# Recognizing a charged and aromatic site on FabG1

A binder at this site on 3-oxoacyl-[acyl-carrier-protein] reductase FabG1, from Actinomycetes, faces a mixed chemical problem. Flexible, positively charged arginines share the surface with exposed backbone and hydrophobic side chains. Covering the nonpolar parts is generally favorable, but any polar group stripped of water along the way needs a new partner.

Target sequence: MTRAALVTGGSRGIGLAVARRLASQGWSVLLTGRRQDTLDDAAATVRGDGAAEVRTVACDMADPDVADVLVREFAQLSPTMDALVLNAGVGTAGPIESYSTTRFDKTVDVNLRAPFRILQASMPLLRSAAEADPARGAKVIALASLAGVYPEAGLAAYGATKAALLSLIDTLNAEESGSGITGTAIAPGYVDTDMSAWIADRIPPDTMIAVNDLVELIDGVLRLSPRAVVSRIVVTRAGAGLGA

Starting minibinder, 71 residues: SFDLKGFTPKSPKELFAMLEKLDENGFIDDEVFRQIYRRVKDNPELLKTFIDFMKDHLGYDEEEIRELFSQ

Backbone model:
Amino acid sequence: MTRAALVTGGSRGIGLAVARRLASQGWSVLLTGRRQDTLDDAAATVRGDGAAEVRTVACDMADPDVADVLVREFAQLSPTMDALVLNAGVGTAGPIESYSTTRFDKTVDVNLRAPFRILQASMPLLRSAAEADPARGAKVIALASLAGVYPEAGLAAYGATKAALLSLIDTLNAEESGSGITGTAIAPGYVDTDMSAWIADRIPPDTMIAVNDLVELIDGVLRLSPRAVVSRIVVTRAGAGLGA
Amino acid sequence: SFDLKGFTPKSPKELFAMLEKLDENGFIDDEVFRQIYRRVKDNPELLKTFIDFMKDHLGYDEEEIRELFSQ
């Protein structure tokens, strides 16, 4: 049975890198992103890597209907969801006192409400995957952030939503790990996602976390039996300490 | 804050792609937006693309944008 994954924010960065690894293993994938043209480019790459089938959905994570749309489209790809990768995110810095309501609401909608709703709507497909292959189970991967583990001034809204994802995954595991659905939150510091030289003066790219290191961790989690639950992986930059 | 050396988009499509890459690190601070503004403010198509990105993708409101770029 071909395995299938839903990857949010799959048109670039970490999401695309994960999708490419899954493609090289023969998975079918559904990719989401905001713009169809970037999704078309990503889909072509993922197909070229060896994916069994690739579908795309251009969508805004803040749309209240997004979860229903994604699950309906995923059901056209596969009757089972072997992996759900909740990677889409947004965030801007600003002090609590002056952070606008619209920025706060957007951050909550994209980083927390959408992941919750997508997970909730995906549960039947995840359960079907776990029942179809009990030895492997079904996996939920959430891209949190180091800002959700350690505080950073200016990142209150972003950090709060990323901390909430950690709690969501813990709760998923409490409810469902005994039935073969397991979740892992990845909380990385700064990741080198094809960053241009225009931000390199602050944090040199060769000191950032490599995207491939996160892909290796996620790939490893996807290979685990459902008997092992890895609830969170906190990834810091070498030499930066815990909060950087 | 960040230095935007080499941020020289030539088209709305290129600017949007650069903004998406900047967003991939999980946050962008207001000084980065001020620097981008200074680079695009004299090109109406690029400025519209930038403002639309801030509003639609990041949730900035009109008053925030006016305040941010009045400096």

All structures and outcomes here were computed, and none was measured experimentally. In the starting model, the binder's N-terminal loop lay against target Trp198, its first helix presented acidic residues to target Arg12, and the loop after its third helix met target Arg103. Each candidate was made from the best design so far and compared with it.

## 1. Phe33Gly + Leu58Asp + Tyr60Met

This candidate underperformed the start in silico. All three original side chains had rested against target Thr92, and binder Tyr60 had also hydrogen-bonded to target Arg103. The variant could not be placed reliably, so loss of nonpolar cover around the threonine was only a plausible explanation.

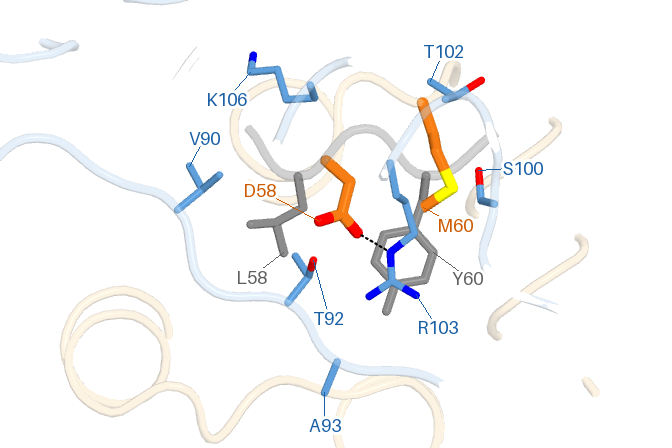
Leu58Asp and Tyr60Met near target Thr92 and Arg103, with old side chains gray, new ones orange and target residues blue. Here and below, any dashes link polar atoms that lie close in one sampled model; the description keeps to bonds found in a majority of the models.

## 2. Glu24His + Phe27Gln

The pair was predicted to be harmful. Binder Glu24 had formed a salt bridge with target Arg12 and hydrogen bonds to Gly13 and Thr193, while binder Phe27 had touched target Ala93, Leu155 and Tyr190. No dependable pose emerged; losing either the charge or the phenyl ring could have mattered.

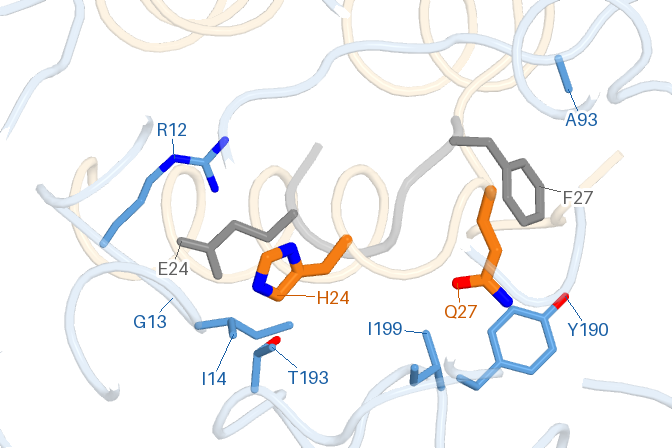
Glu24His and Phe27Gln with target Arg12, Tyr190 and Thr193.

## 3. Phe7Val + Gly59His + Tyr60Gln

These mutations were predicted to be very harmful. Binder Phe7 had leaned on target Trp198, and binder Gly59 and Tyr60 had hydrogen-bonded to target Arg103. Separate parts of the interface may have been disturbed at once, although the new contacts remained uncertain.

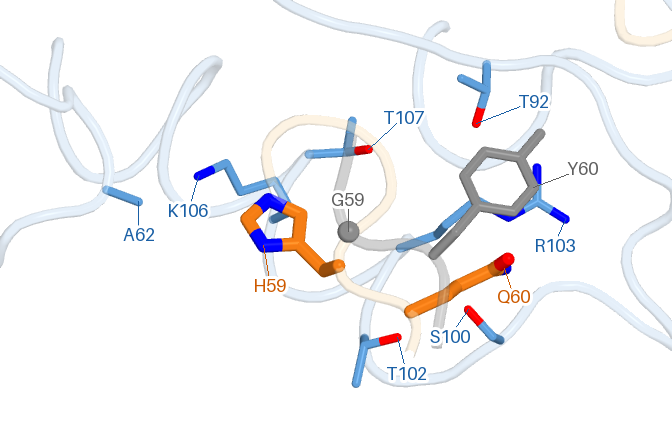
Gly59His and Tyr60Gln laid onto the earlier pose, beside target Thr102 and Arg103.

## 4. Leu22Ile + Ile28Ser

In silico, this variant underperformed. Binder Leu22 had contacted target Trp198, and binder Ile28 had shared a backbone hydrogen bond with target Ala93. Serine can make the same bond, so altered packing seemed a likelier cause, but there was no trustworthy structure to check.

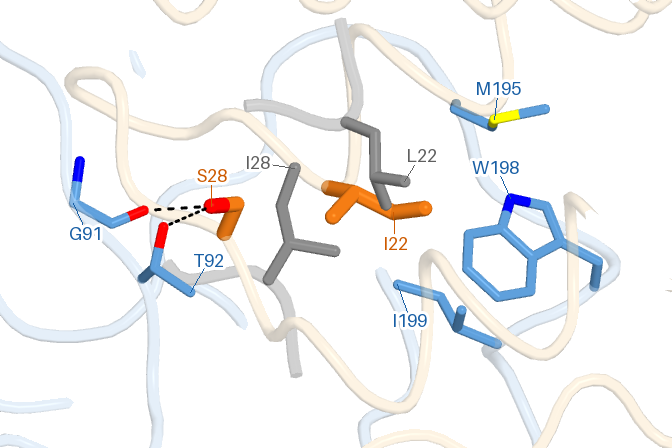
Leu22Ile and Ile28Ser with target Thr92, Met195 and Trp198.

## 5. Phe2Ile + Glu20Asp

The combination was predicted to be harmless, but brought no advantage and was not kept. Binder Ile2 preserved the phenylalanine's contacts with target Ile199 and Arg202 and added Trp198. Binder Asp20 retained the salt bridge to target Arg12. Conserving hydrophobicity and charge apparently sufficed.

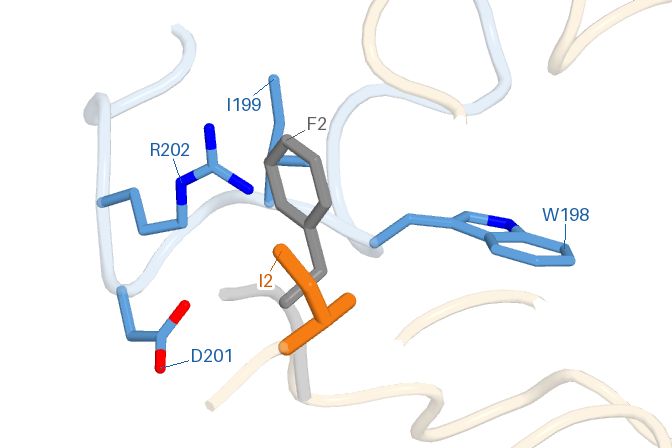
Phe2Ile beside target Trp198, Ile199 and Arg202.

## 6. Phe27Gln + Glu64Gly

This candidate underperformed by a wide margin in silico. It gave up the ring that had met target Tyr190 and the carboxylate that had engaged target Ser100 and Arg103. Its placement was unresolved, and either loss might have contributed.

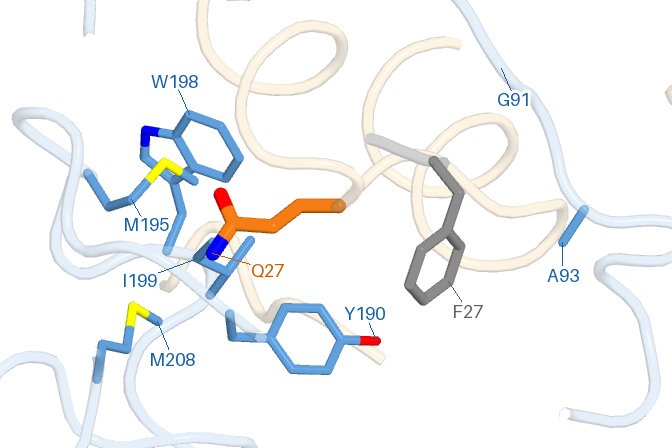
Phe27Gln superimposed on the earlier pose, near target Ala93 and Tyr190.

## 7. Gly26Val + Gly59Tyr

Replacing both glycines was predicted to be very harmful. Binder Gly26 had only grazed target Gly91 and Tyr158, whereas the backbone of binder Gly59 had hydrogen-bonded to target Thr102 and Arg103. Without a reliable model, the contacts could not show which replacement was responsible.

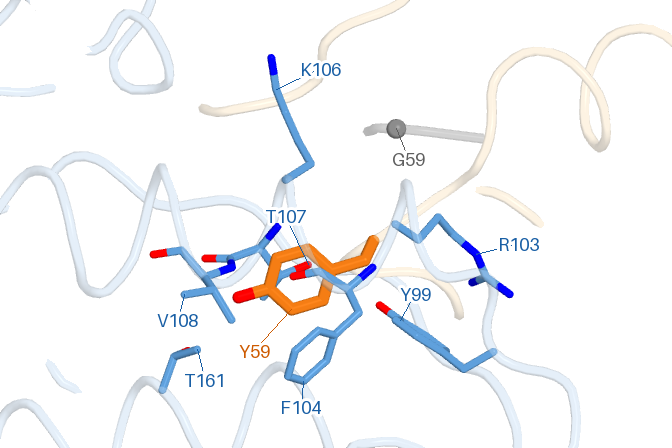
Gly59Tyr laid onto the earlier pose, with target Arg103, Lys106 and Thr107.

## 8. Phe16Pro + Glu20Thr + Asp23Lys

The triple mutant underperformed in silico. Binder Phe16 had lain against target Arg35, binder Glu20 had paired with target Arg12, and binder Asp23 had sat near that same arginine. No clear pose was found. Proline may have strained the first helix, and the more positive charge probably suited the arginines poorly.

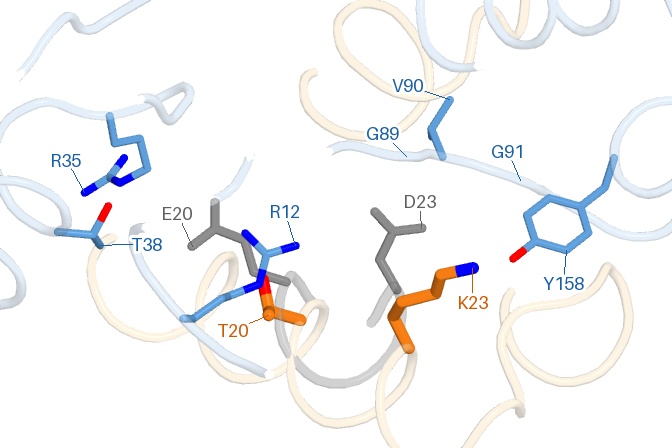
Glu20Thr and Asp23Lys overlaid on the earlier pose, near target Arg12 and Val90.

## 9. Leu58Phe + Gly59Ser + Tyr60Arg

Changing these adjacent residues was predicted to be severely harmful. The original segment had covered target Thr92 and hydrogen-bonded to target Thr102 and Arg103. The new arginine might have repelled target Arg103, although the variant's geometry was too uncertain to tell.

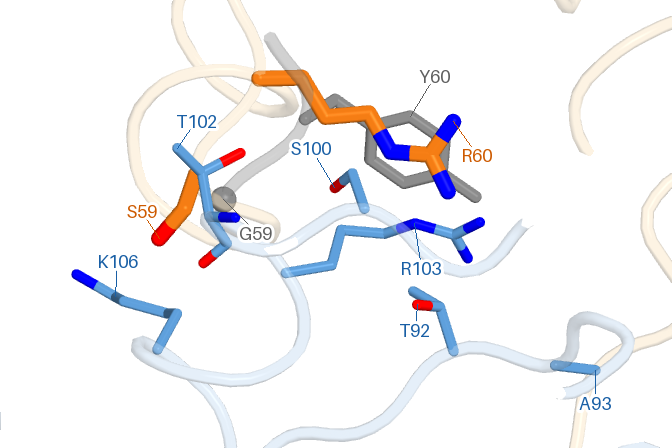
Gly59Ser and Tyr60Arg laid onto the earlier pose, beside target Thr102 and Arg103.

## 10. Leu4Phe + Asp30Pro

Together, these mutations were predicted to be harmful. Binder Leu4 had touched target Trp198, while binder Asp30 had no lasting target contact. With no convincing pose available, crowding at the tryptophan and a change in the binder's second helix both remained conjectures.

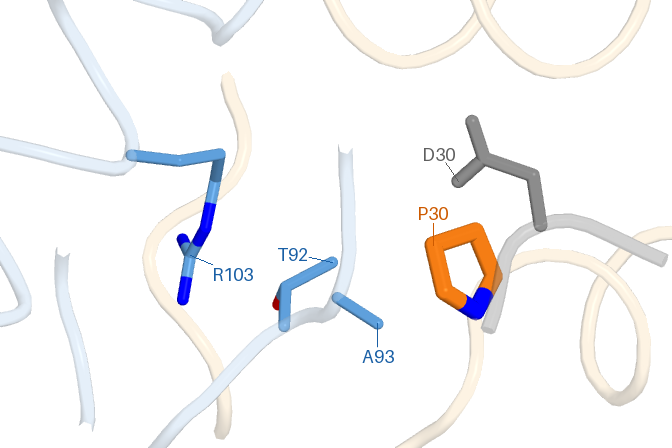
Asp30Pro with target Thr92, Ala93 and Arg103.

## 11. Ser1Trp + Lys5Tyr + Gly26Met

This candidate underperformed in silico, leaving the start as the best design so far. Binder Ser1 and Gly26 had made little or no contact, and binder Lys5 had bonded backbone to backbone with target Trp198. The variant had no well-defined placement, and the old contacts did not explain the result.

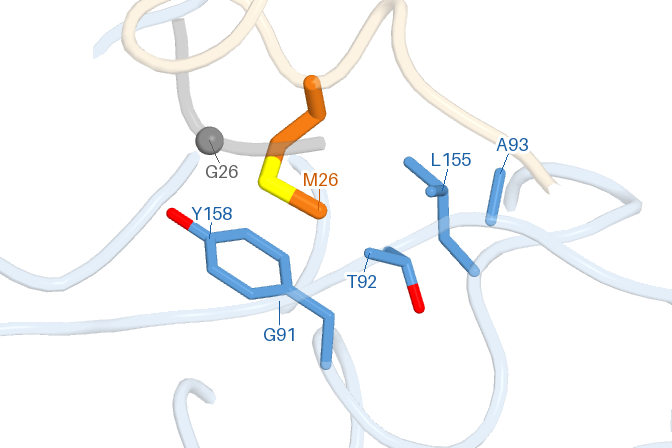
Gly26Met near target Gly91, Leu155 and Tyr158.

## 12. Lys21Phe + His57Glu + Gly59Tyr

This candidate far outperformed the start in silico and became the best design so far. The pose shifted. Binder position 21 traded a salt bridge with target Asp194 for hydrophobic contact with target Trp198, Ile199 and Met208. Binder Glu57 paired with target Arg12, whereas the histidine had engaged Arg34; binder Glu24 lost its own bridge to target Arg12.

Binder Tyr59 settled among target Arg34, Asp60, Ala62, Val90, Lys106 and Val110 and hydrogen-bonded to the backbone of target Met61. Added nonpolar burial probably helped, but no mutation could be credited alone. Gly59Tyr had also appeared in candidate 7, so its presence did not guarantee a gain.

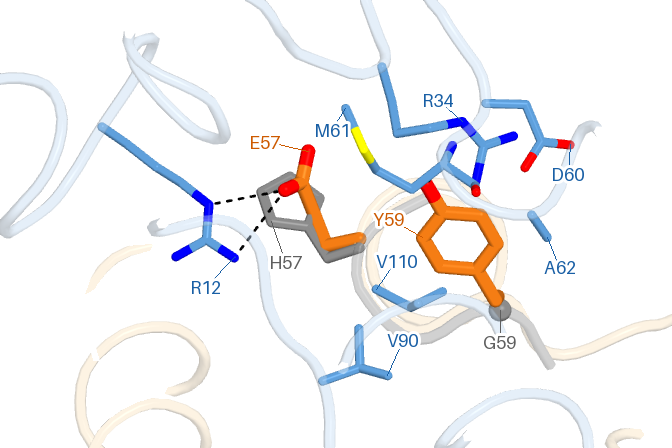
His57Glu and Gly59Tyr with target Arg12, Arg34, Met61 and Val90, the old binder laid onto the new pose.

## 13. Asp23Trp + Asp56Glu + Tyr59Trp

Against candidate 12, this variant underperformed badly in silico. Binder Trp23 touched target Gly89 and Val90 but forfeited the aspartate's salt bridge to target Arg12. Binder Glu56 kept its charge yet lost the bridge to target Arg35. Binder Trp59 occupied much the same site as tyrosine, hydrogen-bonding to target Asp60 instead of Met61. The added bulk apparently did not repay the lost polar interactions.

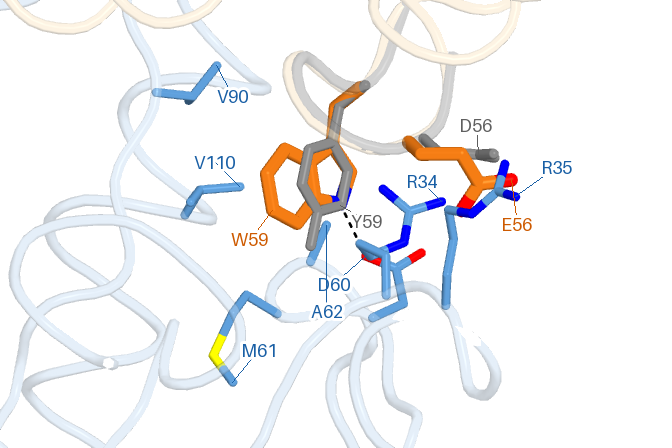
Asp56Glu and Tyr59Trp among target Arg34, Arg35, Asp60 and Met61.

## 14. Gly26Lys + Phe33Met

The pair was predicted to be helpful, and both mutations were carried forward. Where glycine had scarcely reached the target, binder Lys26 lay against target Gly91, Leu155 and Tyr158. Binder Met33 lost the phenylalanine's contact with target Thr92. Packing by lysine's long hydrocarbon stem may have outweighed that loss, although the mutations were not tested separately.

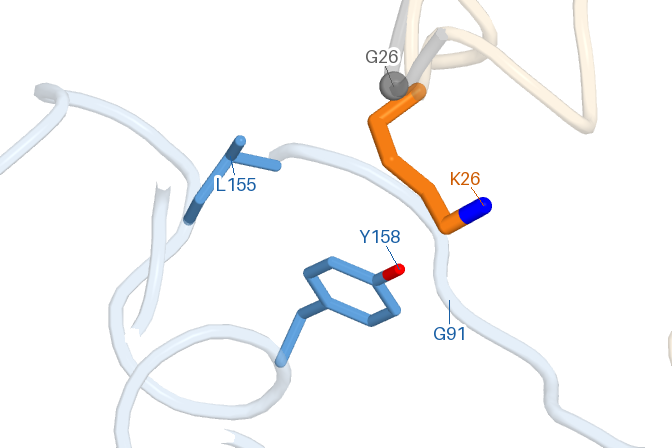
Gly26Lys with target Gly91, Leu155 and Tyr158.

## 15. Glu24Lys + Phe53His + Glu64Asp

Relative to candidate 14, these changes were predicted to be very harmful. Binder Lys24 still touched target Thr193 and added Val191, but neighboring binder Asp23 lost its bridge to target Arg12. Binder His53 gave up only a marginal contact, while binder Asp64 no longer reached target Thr102 or Arg103. Charge reversal and a shortened acid were both plausible causes.

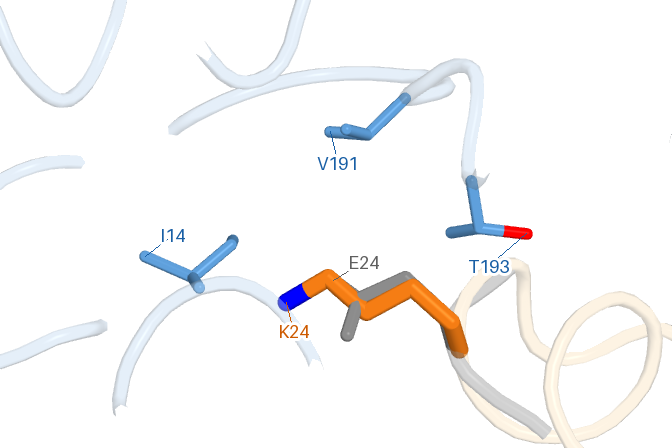
Glu24Lys beside target Ile14, Val191 and Thr193.

## 16. Phe2Ile + Thr8Asn + Asp29Ser

This candidate roughly matched candidate 14 in silico and was not retained. Binder position 2 moved from target Ile203 to Ile199, position 8 still had no steady partner, and binder Ser29 touched target Ala93 as aspartate had. These positions appeared tolerant of modest changes.

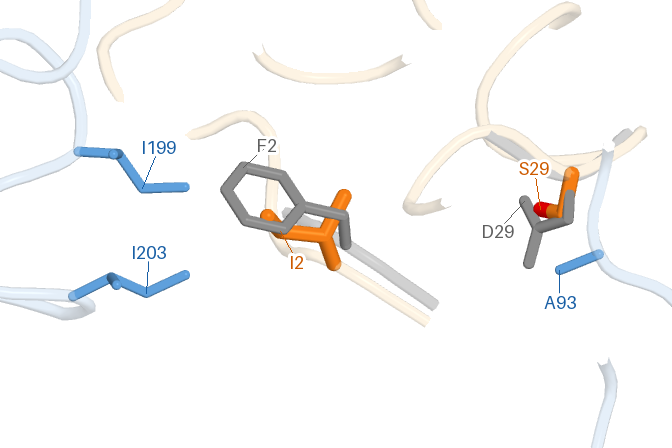
Phe2Ile and Asp29Ser with target Ala93, Ile199 and Ile203.

## 17. Phe7Ser + Asp52Phe + Tyr60Glu

The set was predicted to be harmful. Binder Ser7 still touched target Trp198 and hydrogen-bonded to Arg202, but offered less surface than the ring. Binder Phe52 replaced a salt bridge to target Arg35 with packing. Binder Glu60 paired with target Arg103, which lost its bridge to binder Glu64 and its hydrogen bonds to the binder backbone at Leu58 and Tyr59. The new interactions seemed to be worth less than those they displaced.

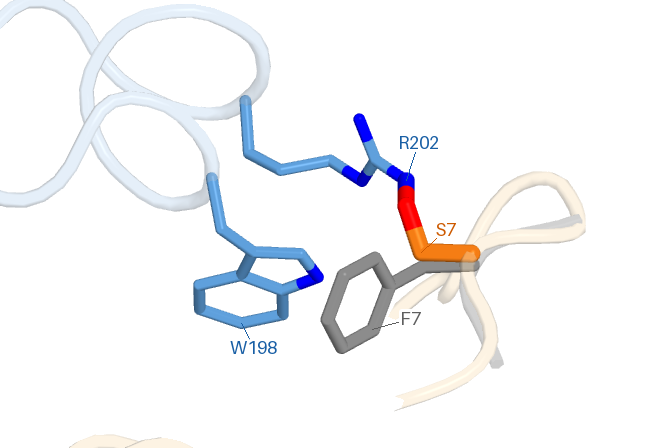
Phe7Ser beside target Trp198 and Arg202.

## What the predictions favored

Candidate 14 was the best overall and far outperformed the start in silico. It carried Lys21Phe + Gly26Lys + Phe33Met + His57Glu + Gly59Tyr.

Final sequence: SFDLKGFTPKSPKELFAMLEFLDENKFIDDEVMRQIYRRVKDNPELLKTFIDFMKDELYYDEEEIRELFSQ

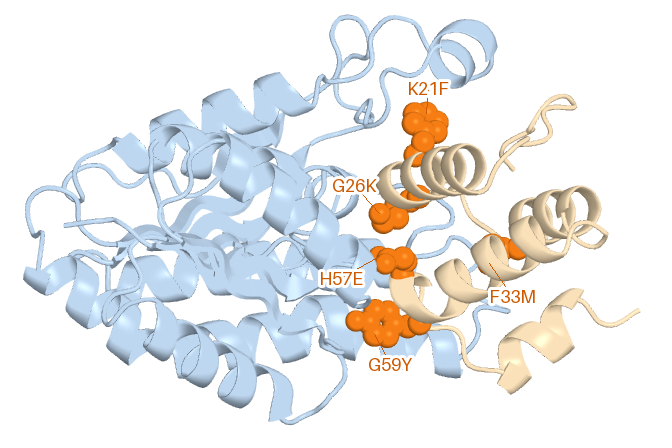
The final complex, with the target pale blue, the binder pale orange and side chains that differ from the start as orange spheres.

The predictions favored acids facing the target's arginines: binder Glu20, Asp23 and Glu57 at target Arg12, binder Asp52 and Asp56 at target Arg35, and binder Glu64 at target Arg103. Reach appeared to matter along with charge, since exchanging aspartate and glutamate preserved the salt bridge at binder position 20 but not at 56 or 64.

They also favored aromatic rings at binder positions 7, 21 and 27, covering target Trp198, Ile199, Met208 and Tyr190, and a long side chain at binder position 26 against target Leu155 and Tyr158. In the final pose, binder Tyr59 combined ring packing with a hydrogen bond to the target backbone. Binder position 2 accepted either phenylalanine or isoleucine.

Because mutations came in groups, these preferences remained inferences. On that footing, the predictions argued against stripping rings from the main hydrophobic contacts, putting proline in helices, placing positive charge near target Arg12 or Arg103, and trading the salt bridges to the target's arginines for bulk alone.